# A helical minibinder against an HTH gntR-type domain-containing protein

The target, an HTH gntR-type domain-containing protein from Lactobacillaceae: MQFAFNDTEPLFQQVTDQLAALILSGAVGEGEQLPSTTEIAGRYHLNPATVLKGVNQLVDQGLAYKQRGIGMFVQTGARAKLQAARRTQFVTQDVAQLVRTARQLGLTQEQVIDMIESGYSHAAD

The starting binder, 74 residues long: GEEFTEDDLEDAYDALMDAIEDSGGSGEEPSEEVREAARRFFRIVASYFGWDAEEVKRFMVQDYPFLREVLEEL

The predicted pose of the binder on its target:
């Protein structure tokens, strides 16, 4: 577990997002135990109330569940749910920004597609 | 009695959040239900992490300024 926190986003949201990143990457598999509130708060010197808010948001999103007396675990189907949400976000935010920037630079759709194809060829290597 | 568990910490946090919601949010004057739930949560935080009263105040006053009087009671 290696989390990094910044000052530009709410800390509780960063807790949620970084726990979700462990699920999305497969670092913690479905049914496996996630880091606890007290581990996160202690290791990163965070307000426990902030960590609890972030943890509870993850549970409310259906990505994790708590087992009383034992810990917090990755919900069945959580990785697929995150992948779907991240794909939707990719289109509505990242691709939209790419198109806006491309238009500002005077690039045609065909030119952008060529650039993307080139990018996939290099990333595969 | 028993030492506080992580479940006790979470239960106390949830009770505080429920009390705040029932009173209509973080108003200027917290209800006695909110004050009691806050006292329990702050005490459990102090015990669980081994923090003194000043450490609890330092962490909590930024998130709960409307509970400053409760924090001063620690």
């Amino acid at each position: 577990m290696q989390f990094a926190f910044n000052d530009t986003e709410p800390l509780f949201q960063q807790v949620t997002d970084q726990l979700a990143a462990l699920i999305l990457s497969g670092a913690v598999g479905e049914g496996e135990q996630l880091p606890s509130t007290t581990e996160i708060a202690g290791r990163y010197h965070l307000n426990p109330a902030t960590v609890l808010k972030g943890v509870n948001q993850l549970v409310d999103q259906g990505l994790a569940y708590k087992q009383r007396g034992i810990g917090m675990f990755v919900q069945t189907g959580a990785r697929a749910k995150l992948q779907a949400a991240r794909r939707t976000q990719f289109v509505t935010q990242d691709v939209a920004q790419l198109v806006r920037t491309a238009r500002q630079l005077g690039l045609t759709q065909e030119q952008v597609i060529d650039m993307i194809e080139s990018g996939y060829s290099h990333a595969a290597d | 009695g028993e030492e506080f568990t992580e479940d006790d910490l979470e239960d106390a946090y949830d009770a505080l959040m429920d009390a705040i919601e029932d009173s209509g949010g973080s108003g200027e004057e917290p209800s006695e239900e909110v004050r009691e739930a806050a006292r329990r949560f702050f005490r459990i935080v102090a015990s669980y992490f081994g923090w003194d009263a000043e450490e609890v105040k330092r962490f909590m006053v930024q998130d709960y300024p409307f509970l400053r009087e409760v924090l001063e009671e620690l």

The site on the target includes a helical stretch bearing Thr37, Thr38, Ala41 and Gly42, a loop from His45 to Asn47, and a helix presenting Pro48, Ala49, Thr50, Leu52, Lys53 and Asn56. Ser36, Lys66, Arg68 and Gly69 complete it. The binder faces this surface with three helices and nearby loops.

All structures and binding changes described here are predictions of a computational model, not observations. Each candidate is made from, and compared with, the best design so far, called the template. Substitutions always refer to the binder.

## Phe49Leu and Tyr64Val

Phe49, in the binder's second helix, rests against the target's Thr38, Ala41 and Pro48, while the loop residue Tyr64 covers the target's Ala49. Both rings give way to smaller aliphatic groups. The candidate is predicted to bind worse and has no reliable docked arrangement. Lost nonpolar coverage is a plausible cause, though neither substitution can be singled out.

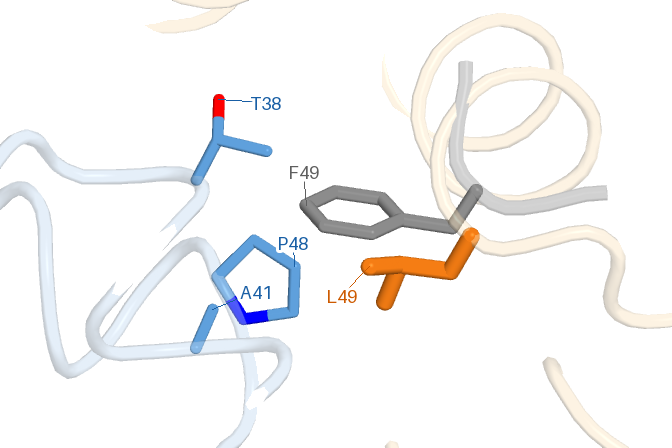
Phe49Leu near Thr38, Ala41 and Pro48, with the old side chain gray, the new one orange and target residues blue, as in all the close-ups. Here and below, any dashes link polar atoms that lie close in one sampled model; only those that persist from model to model count as bonds in the text.

## Glu6Asp and Glu10Leu

In the first helix, Glu6 hydrogen-bonds to the target's Thr38 and the backbone of Thr37. Glu10 lies against the target's Leu52 and forms a salt bridge with Lys66. Shortening one and making the other nonpolar is far inferior by the score, leaving the binder's placement uncertain. Aspartate may fall short of the threonines, and leucine cannot pair with a lysine's charge; either could matter.

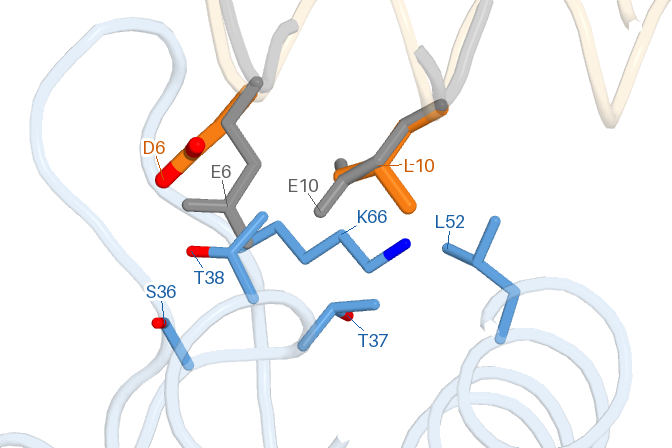
Glu6Asp and Glu10Leu laid onto the template's pose, with target residues Ser36, Thr37, Thr38, Leu52 and Lys66.

## Tyr13Glu

Tyr13, also in the first helix, spreads across the target's Ala49, Leu52 and Lys53. With glutamate here, the binder is predicted to bind much worse, and no dependable complex emerges. Despite the nearby lysine, the position probably needs nonpolar surface, since a carboxylate is costly to strip of water beside alanine and leucine.

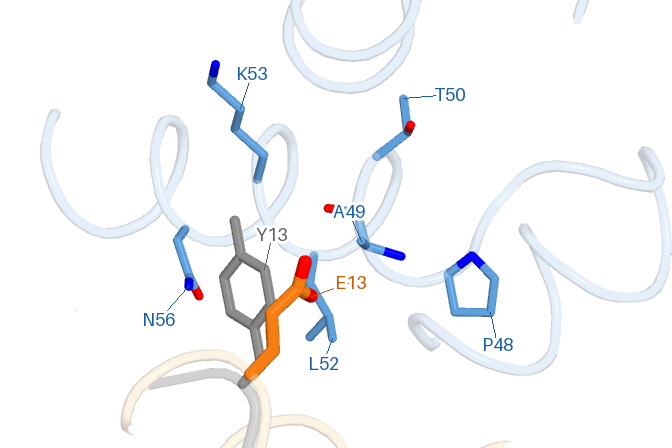
Tyr13Glu laid onto the template's pose, near the target's Pro48, Ala49, Thr50, Leu52, Lys53 and Asn56.

## Leu9Asn and Val45Phe

Leu9 in the first helix only grazes the target's Thr38 and Leu52, and Val45 in the second just reaches Pro48. The pair of substitutions is inferior by the score, with no well-defined binding geometry. Asparagine may disturb nonpolar packing, or the phenyl ring may crowd its neighbors.

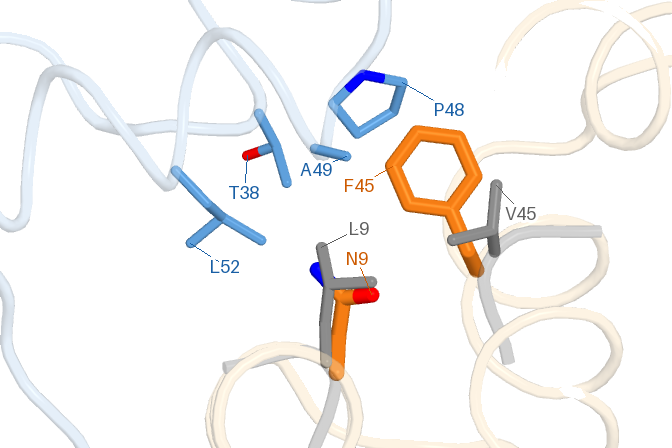
Val45Phe and Leu9Asn laid onto the template's pose, with target residues Thr38, Pro48, Ala49 and Leu52.

## Glu36Arg and Tyr64Trp

Glu36, in the binder's second helix, has no lasting contact with the target, whereas Tyr64 sits on the target's Ala49. This candidate is predicted to bind much better and becomes the template, carrying both substitutions forward.

Arg36 likewise stays clear of the target, and Trp64 keeps the contact with Ala49. The larger indole may cover that alanine more fully, but the charge reversal could also help this acidic binder indirectly. Their contributions cannot be separated.

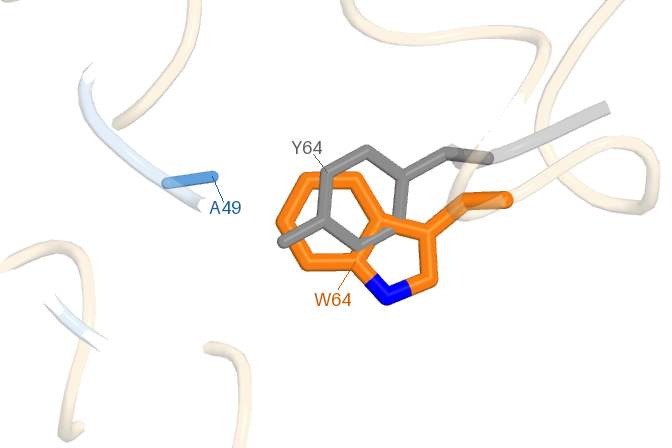
Tyr64Trp beside the target's Ala49.

## Asp63Glu

Asp63, in the third helix, hydrogen-bonds to the target's Asn47. Lengthening it by one methylene is superior by the score, and Glu63 joins the template. The hydrogen bond gives way to glancing contacts with the target's Asn47, Ala49, Thr50 and Lys53. These do not clearly explain the gain, although the longer chain may bring its charge nearer the lysine.

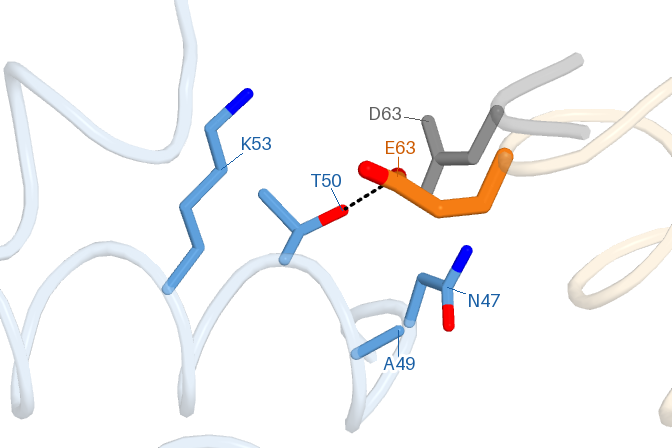
Asp63Glu among the target's Asn47, Ala49, Thr50 and Lys53.

## Asp14His

Asp14, in the first helix, brushes the target's Asn56. Histidine leaves predicted binding about the same, so the template stands. The new side chain makes an equally faint contact, and elsewhere the binder's Trp51 settles against the target's Ala41. Position 14 appears too peripheral for this exchange to matter.

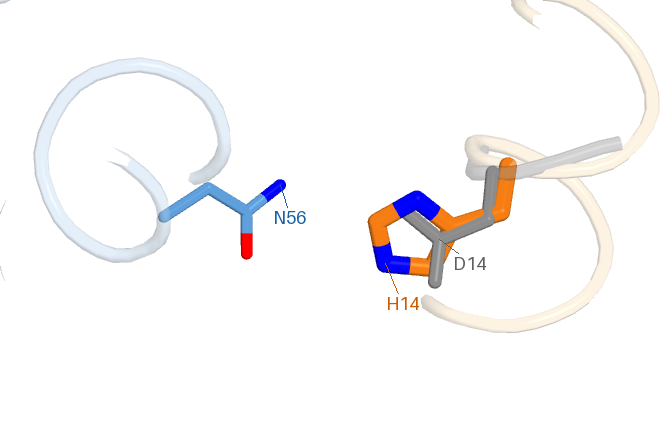
Asp14His near the target's Asn56.

## Gln62Met

Gln62, in the third helix, makes no persistent contact with the target. The methionine candidate is level with the template by the score and is not adopted. Met62 also finds no partner, which probably explains the neutral result, even though the binder's Tyr13 picks up contact with the target's Lys53.

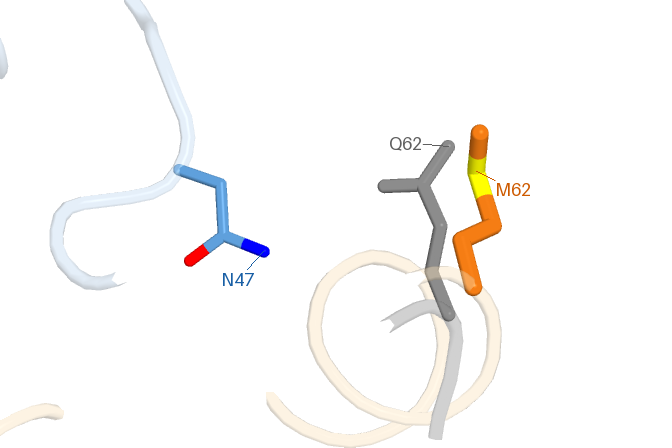
Gln62Met with the target's Asn47.

## Val45Arg

Val45, at the edge of the target's Pro48, is now replaced alone, by a long, positively charged side chain. The binder is predicted to bind far worse and cannot be placed with confidence. Arginine likely fits poorly beside the nonpolar proline ring, where its charge would be hard to satisfy.

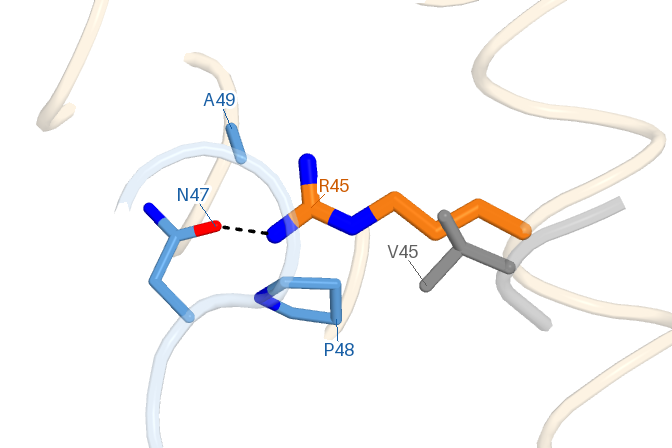
Val45Arg near the target's Asn47, Pro48 and Ala49.

## Glu6Tyr

In the current template, Glu6 hydrogen-bonds to the backbone of the target's Thr37 and Thr38 and to the Thr38 side chain. Tyrosine proves far inferior by the score.

Its ring lies against the target's Ser36, Thr37 and Thr38, but the hydrogen bonds are gone. Elsewhere, the binder's Trp51, Phe59 and Gln62 gain contacts with Ala41, Pro48 and Asn47, respectively, without making up the loss. Backbone amides near a helix's amino end favor a carboxylate, and packing seems a poor replacement.

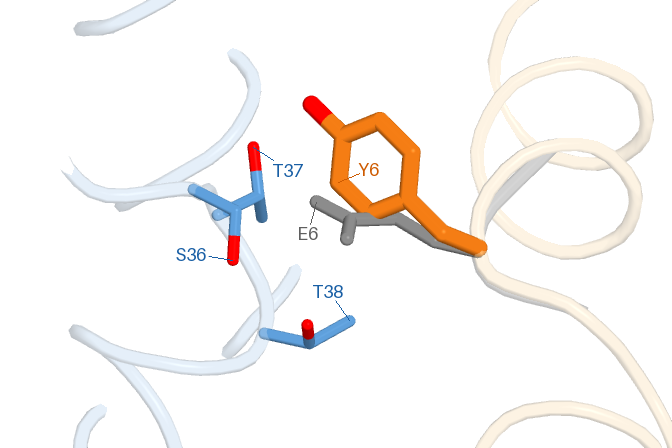
Glu6Tyr against the target's Ser36, Thr37 and Thr38.

## Leu9Thr and Phe41Lys

Leu9 skims the target's Thr38 and Leu52, while Phe41, in the second helix, presses on Ala49 and Leu52. With both replaced, the candidate is predicted to bind much worse, and its docking is unresolved. A charge on this nonpolar patch is a likely liability, but threonine could also weaken the first helix or its packing.

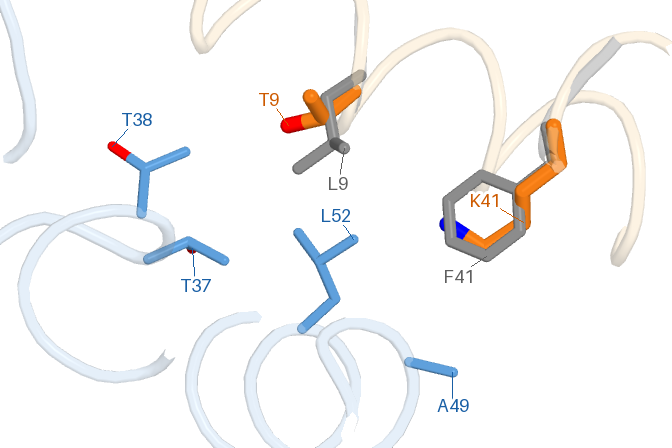
Phe41Lys and Leu9Thr laid onto the template's pose, with target residues Thr37, Thr38, Ala49 and Leu52.

## Glu6Asp and Tyr13Lys

This candidate shortens Glu6, the partner of the target's Thr37 and Thr38, and puts a positive charge in place of Tyr13, which covers Ala49 and Leu52. By the score it is far inferior, and it yields no trustworthy pose. Both charges tried at position 13 now accompany large losses, although here the shorter reach of Asp6 may contribute.

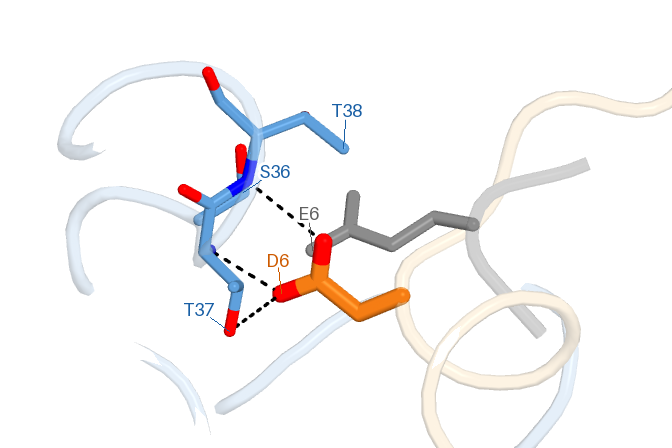
Glu6Asp near the target's Ser36, Thr37 and Thr38.

## Glu63Ile

Glu63 lightly meets the target's Asn47, Ala49, Thr50 and Lys53. An isoleucine here is predicted to bind far worse, with no settled position on the target. Aspartate and glutamate both support a complex, suggesting that this largely polar corner prefers a carboxylate to a branched hydrocarbon.

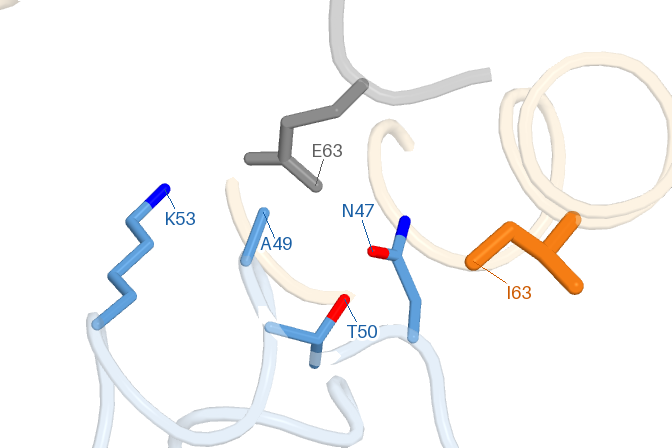
Glu63Ile laid onto the template's pose, among the target's Asn47, Ala49, Thr50 and Lys53.

## Asp11Tyr

Asp11, in the first helix, forms a salt bridge with the target's Arg68. The tyrosine candidate is greatly inferior by the score. Tyr11 keeps no stable contact with the target, so the loss probably reflects a charge pair removed with nothing in return.

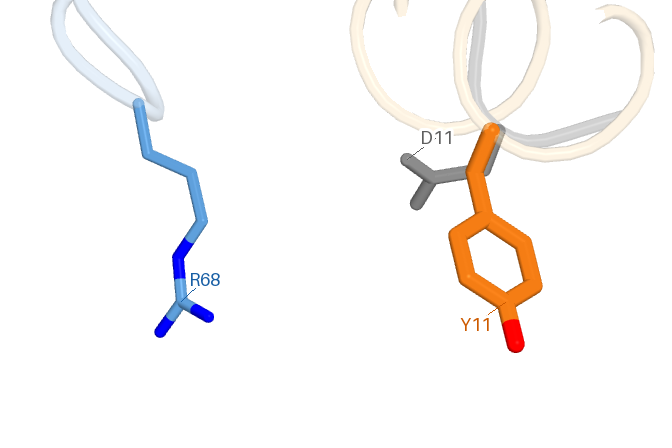
Asp11Tyr near the target's Arg68.

## Val45Ile

Val45, still only just reaching the target's Pro48, gains one carbon. The candidate is predicted to bind better and becomes the template.

Ile45 now packs against the proline. The binder's Trp51 also meets Ala41, Phe59 meets Pro48, and Gln62 hydrogen-bonds to Asn47, though these three contacts appeared with Glu6Tyr too. Isoleucine seems to fill a small gap without the charge of arginine or the bulk of phenylalanine.

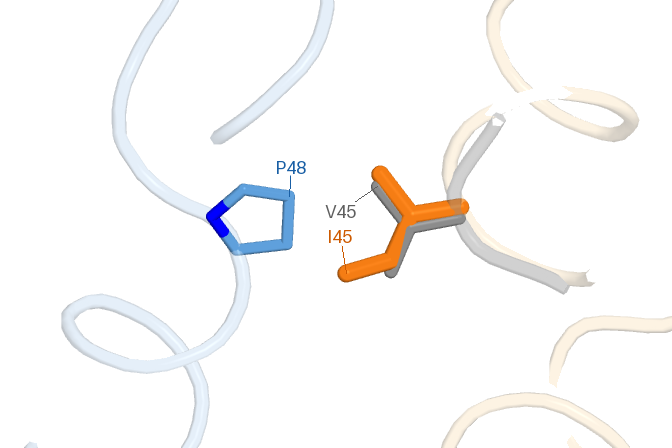
Val45Ile beside the target's Pro48.

## Phe59Met

Phe59, in the third helix, lies along the target's Leu46, Asn47 and Pro48 and makes a backbone hydrogen bond to Asn47. Methionine is essentially tied by the score, and phenylalanine is kept.

Met59 retains only the packing and hydrogen bond with Asn47. The binder's Trp51 gains a hydrogen bond to His45, while Gln62 loses its bond to Asn47, and Glu63 loses the Ala49 contact and Lys53 salt bridge it has in this template. The contacts do not fully explain the tie, but the preserved backbone bond may matter more than the ring.

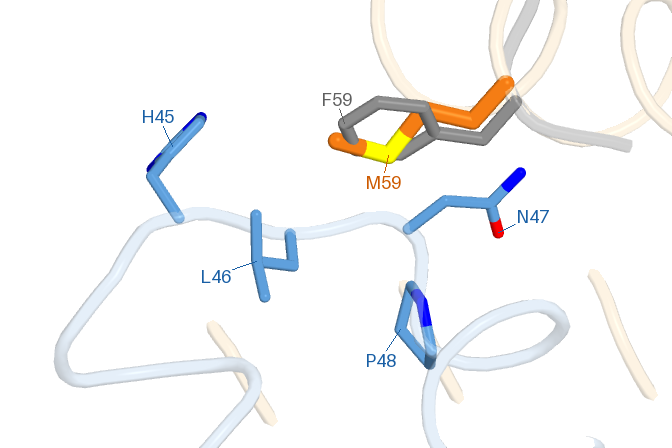
Phe59Met along the target's His45, Leu46, Asn47 and Pro48.

## Asp7Ser

Asp7, in the first helix, leans on the target's Arg68 and hydrogen-bonds to the backbone of Gly69. With serine, the binder is predicted to bind worse. The Gly69 bond survives, but the Arg68 contact disappears, as does the packing of the binder's Glu10 on Leu52. A neutral hydroxyl probably complements this basic loop less well than a carboxylate.

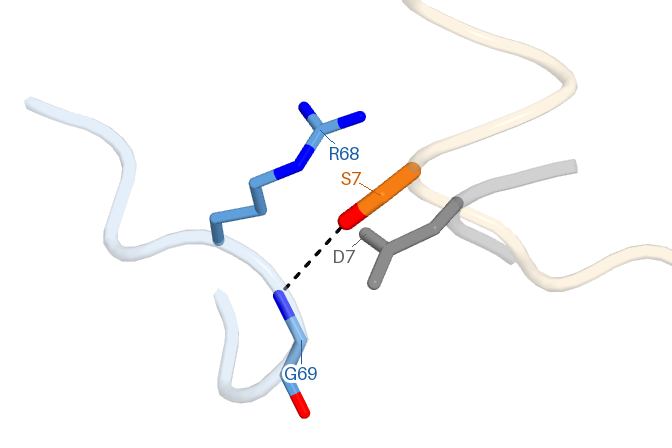
Asp7Ser beside the target's Arg68 and Gly69.

## Asp11Ile and Phe41His

Asp11 pairs with the target's Arg68, and Phe41 rests on Ala49. Replacing them gives a candidate far inferior by the score. Both new residues make only marginal contact with those partners. The binder's Glu10 also loses packing on Lys66, and Phe59 and Gln62 lose their hold on Pro48 and Asn47, respectively. Given Asp11Tyr, the missing salt bridge could account for much of this, leaving histidine's share unknown.

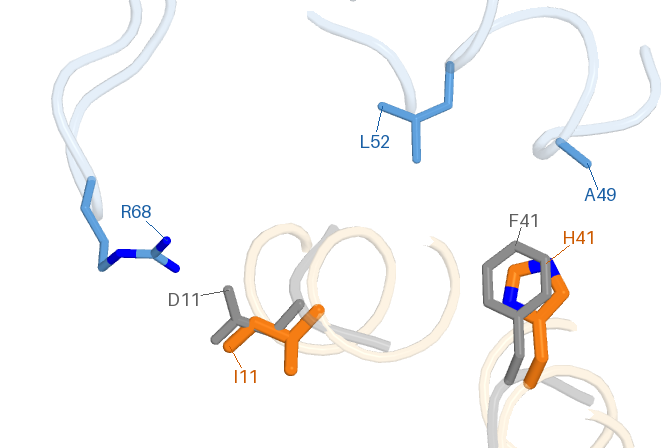
Phe41His and Asp11Ile with the target's Ala49, Leu52 and Arg68.

## The resulting design

The best design overall carries Glu36Arg, Val45Ile, Asp63Glu and Tyr64Trp. It is predicted to bind much better than the starting binder, with a confidently modelled interface.

Its sequence: GEEFTEDDLEDAYDALMDAIEDSGGSGEEPSEEVRRAARRFFRIIASYFGWDAEEVKRFMVQEWPFLREVLEEL

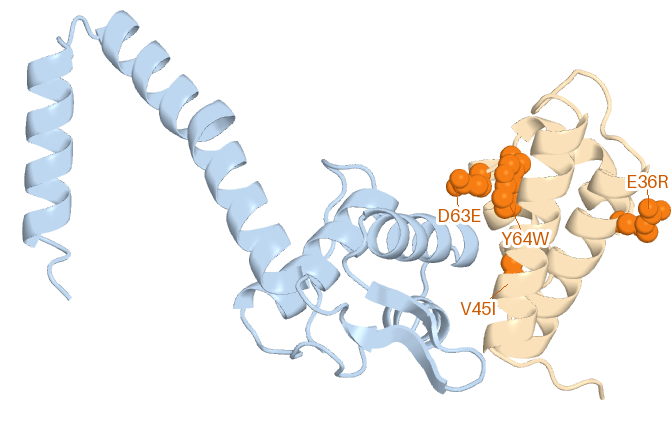
The final complex, with the target pale blue, the binder pale orange and side chains that differ from the start as orange spheres.

## What this target wants from a binder

The predictions favor a nonpolar center flanked by acidic side chains. At the center, the binder's Tyr13, Phe41 and Trp64 cover the target's Ala49, with Tyr13 extending to Leu52. Ile45, Phe49, Trp51 and Phe59 gather around Pro48. Position 45 does best with a modest aliphatic extension, and position 59 accepts methionine. Support for the rings at 41, 49 and 64, and for Leu9 and Arg36, comes only from paired substitutions.

Around the rim, the favored binder residues are Glu6 for hydrogen bonds near Thr38, Asp7 and Asp11 for the Arg68 loop, and Glu63 for Lys53. Glu10 pairs with Lys66, though it is never changed alone. Positions 14 and 62 tolerate the replacements tried.

The predictions argue against placing charge on the nonpolar center, as at positions 13 and 45, and against trading the carboxylates at 6, 7, 11 and 63 for neutral groups, even when the replacement offers more surface for packing.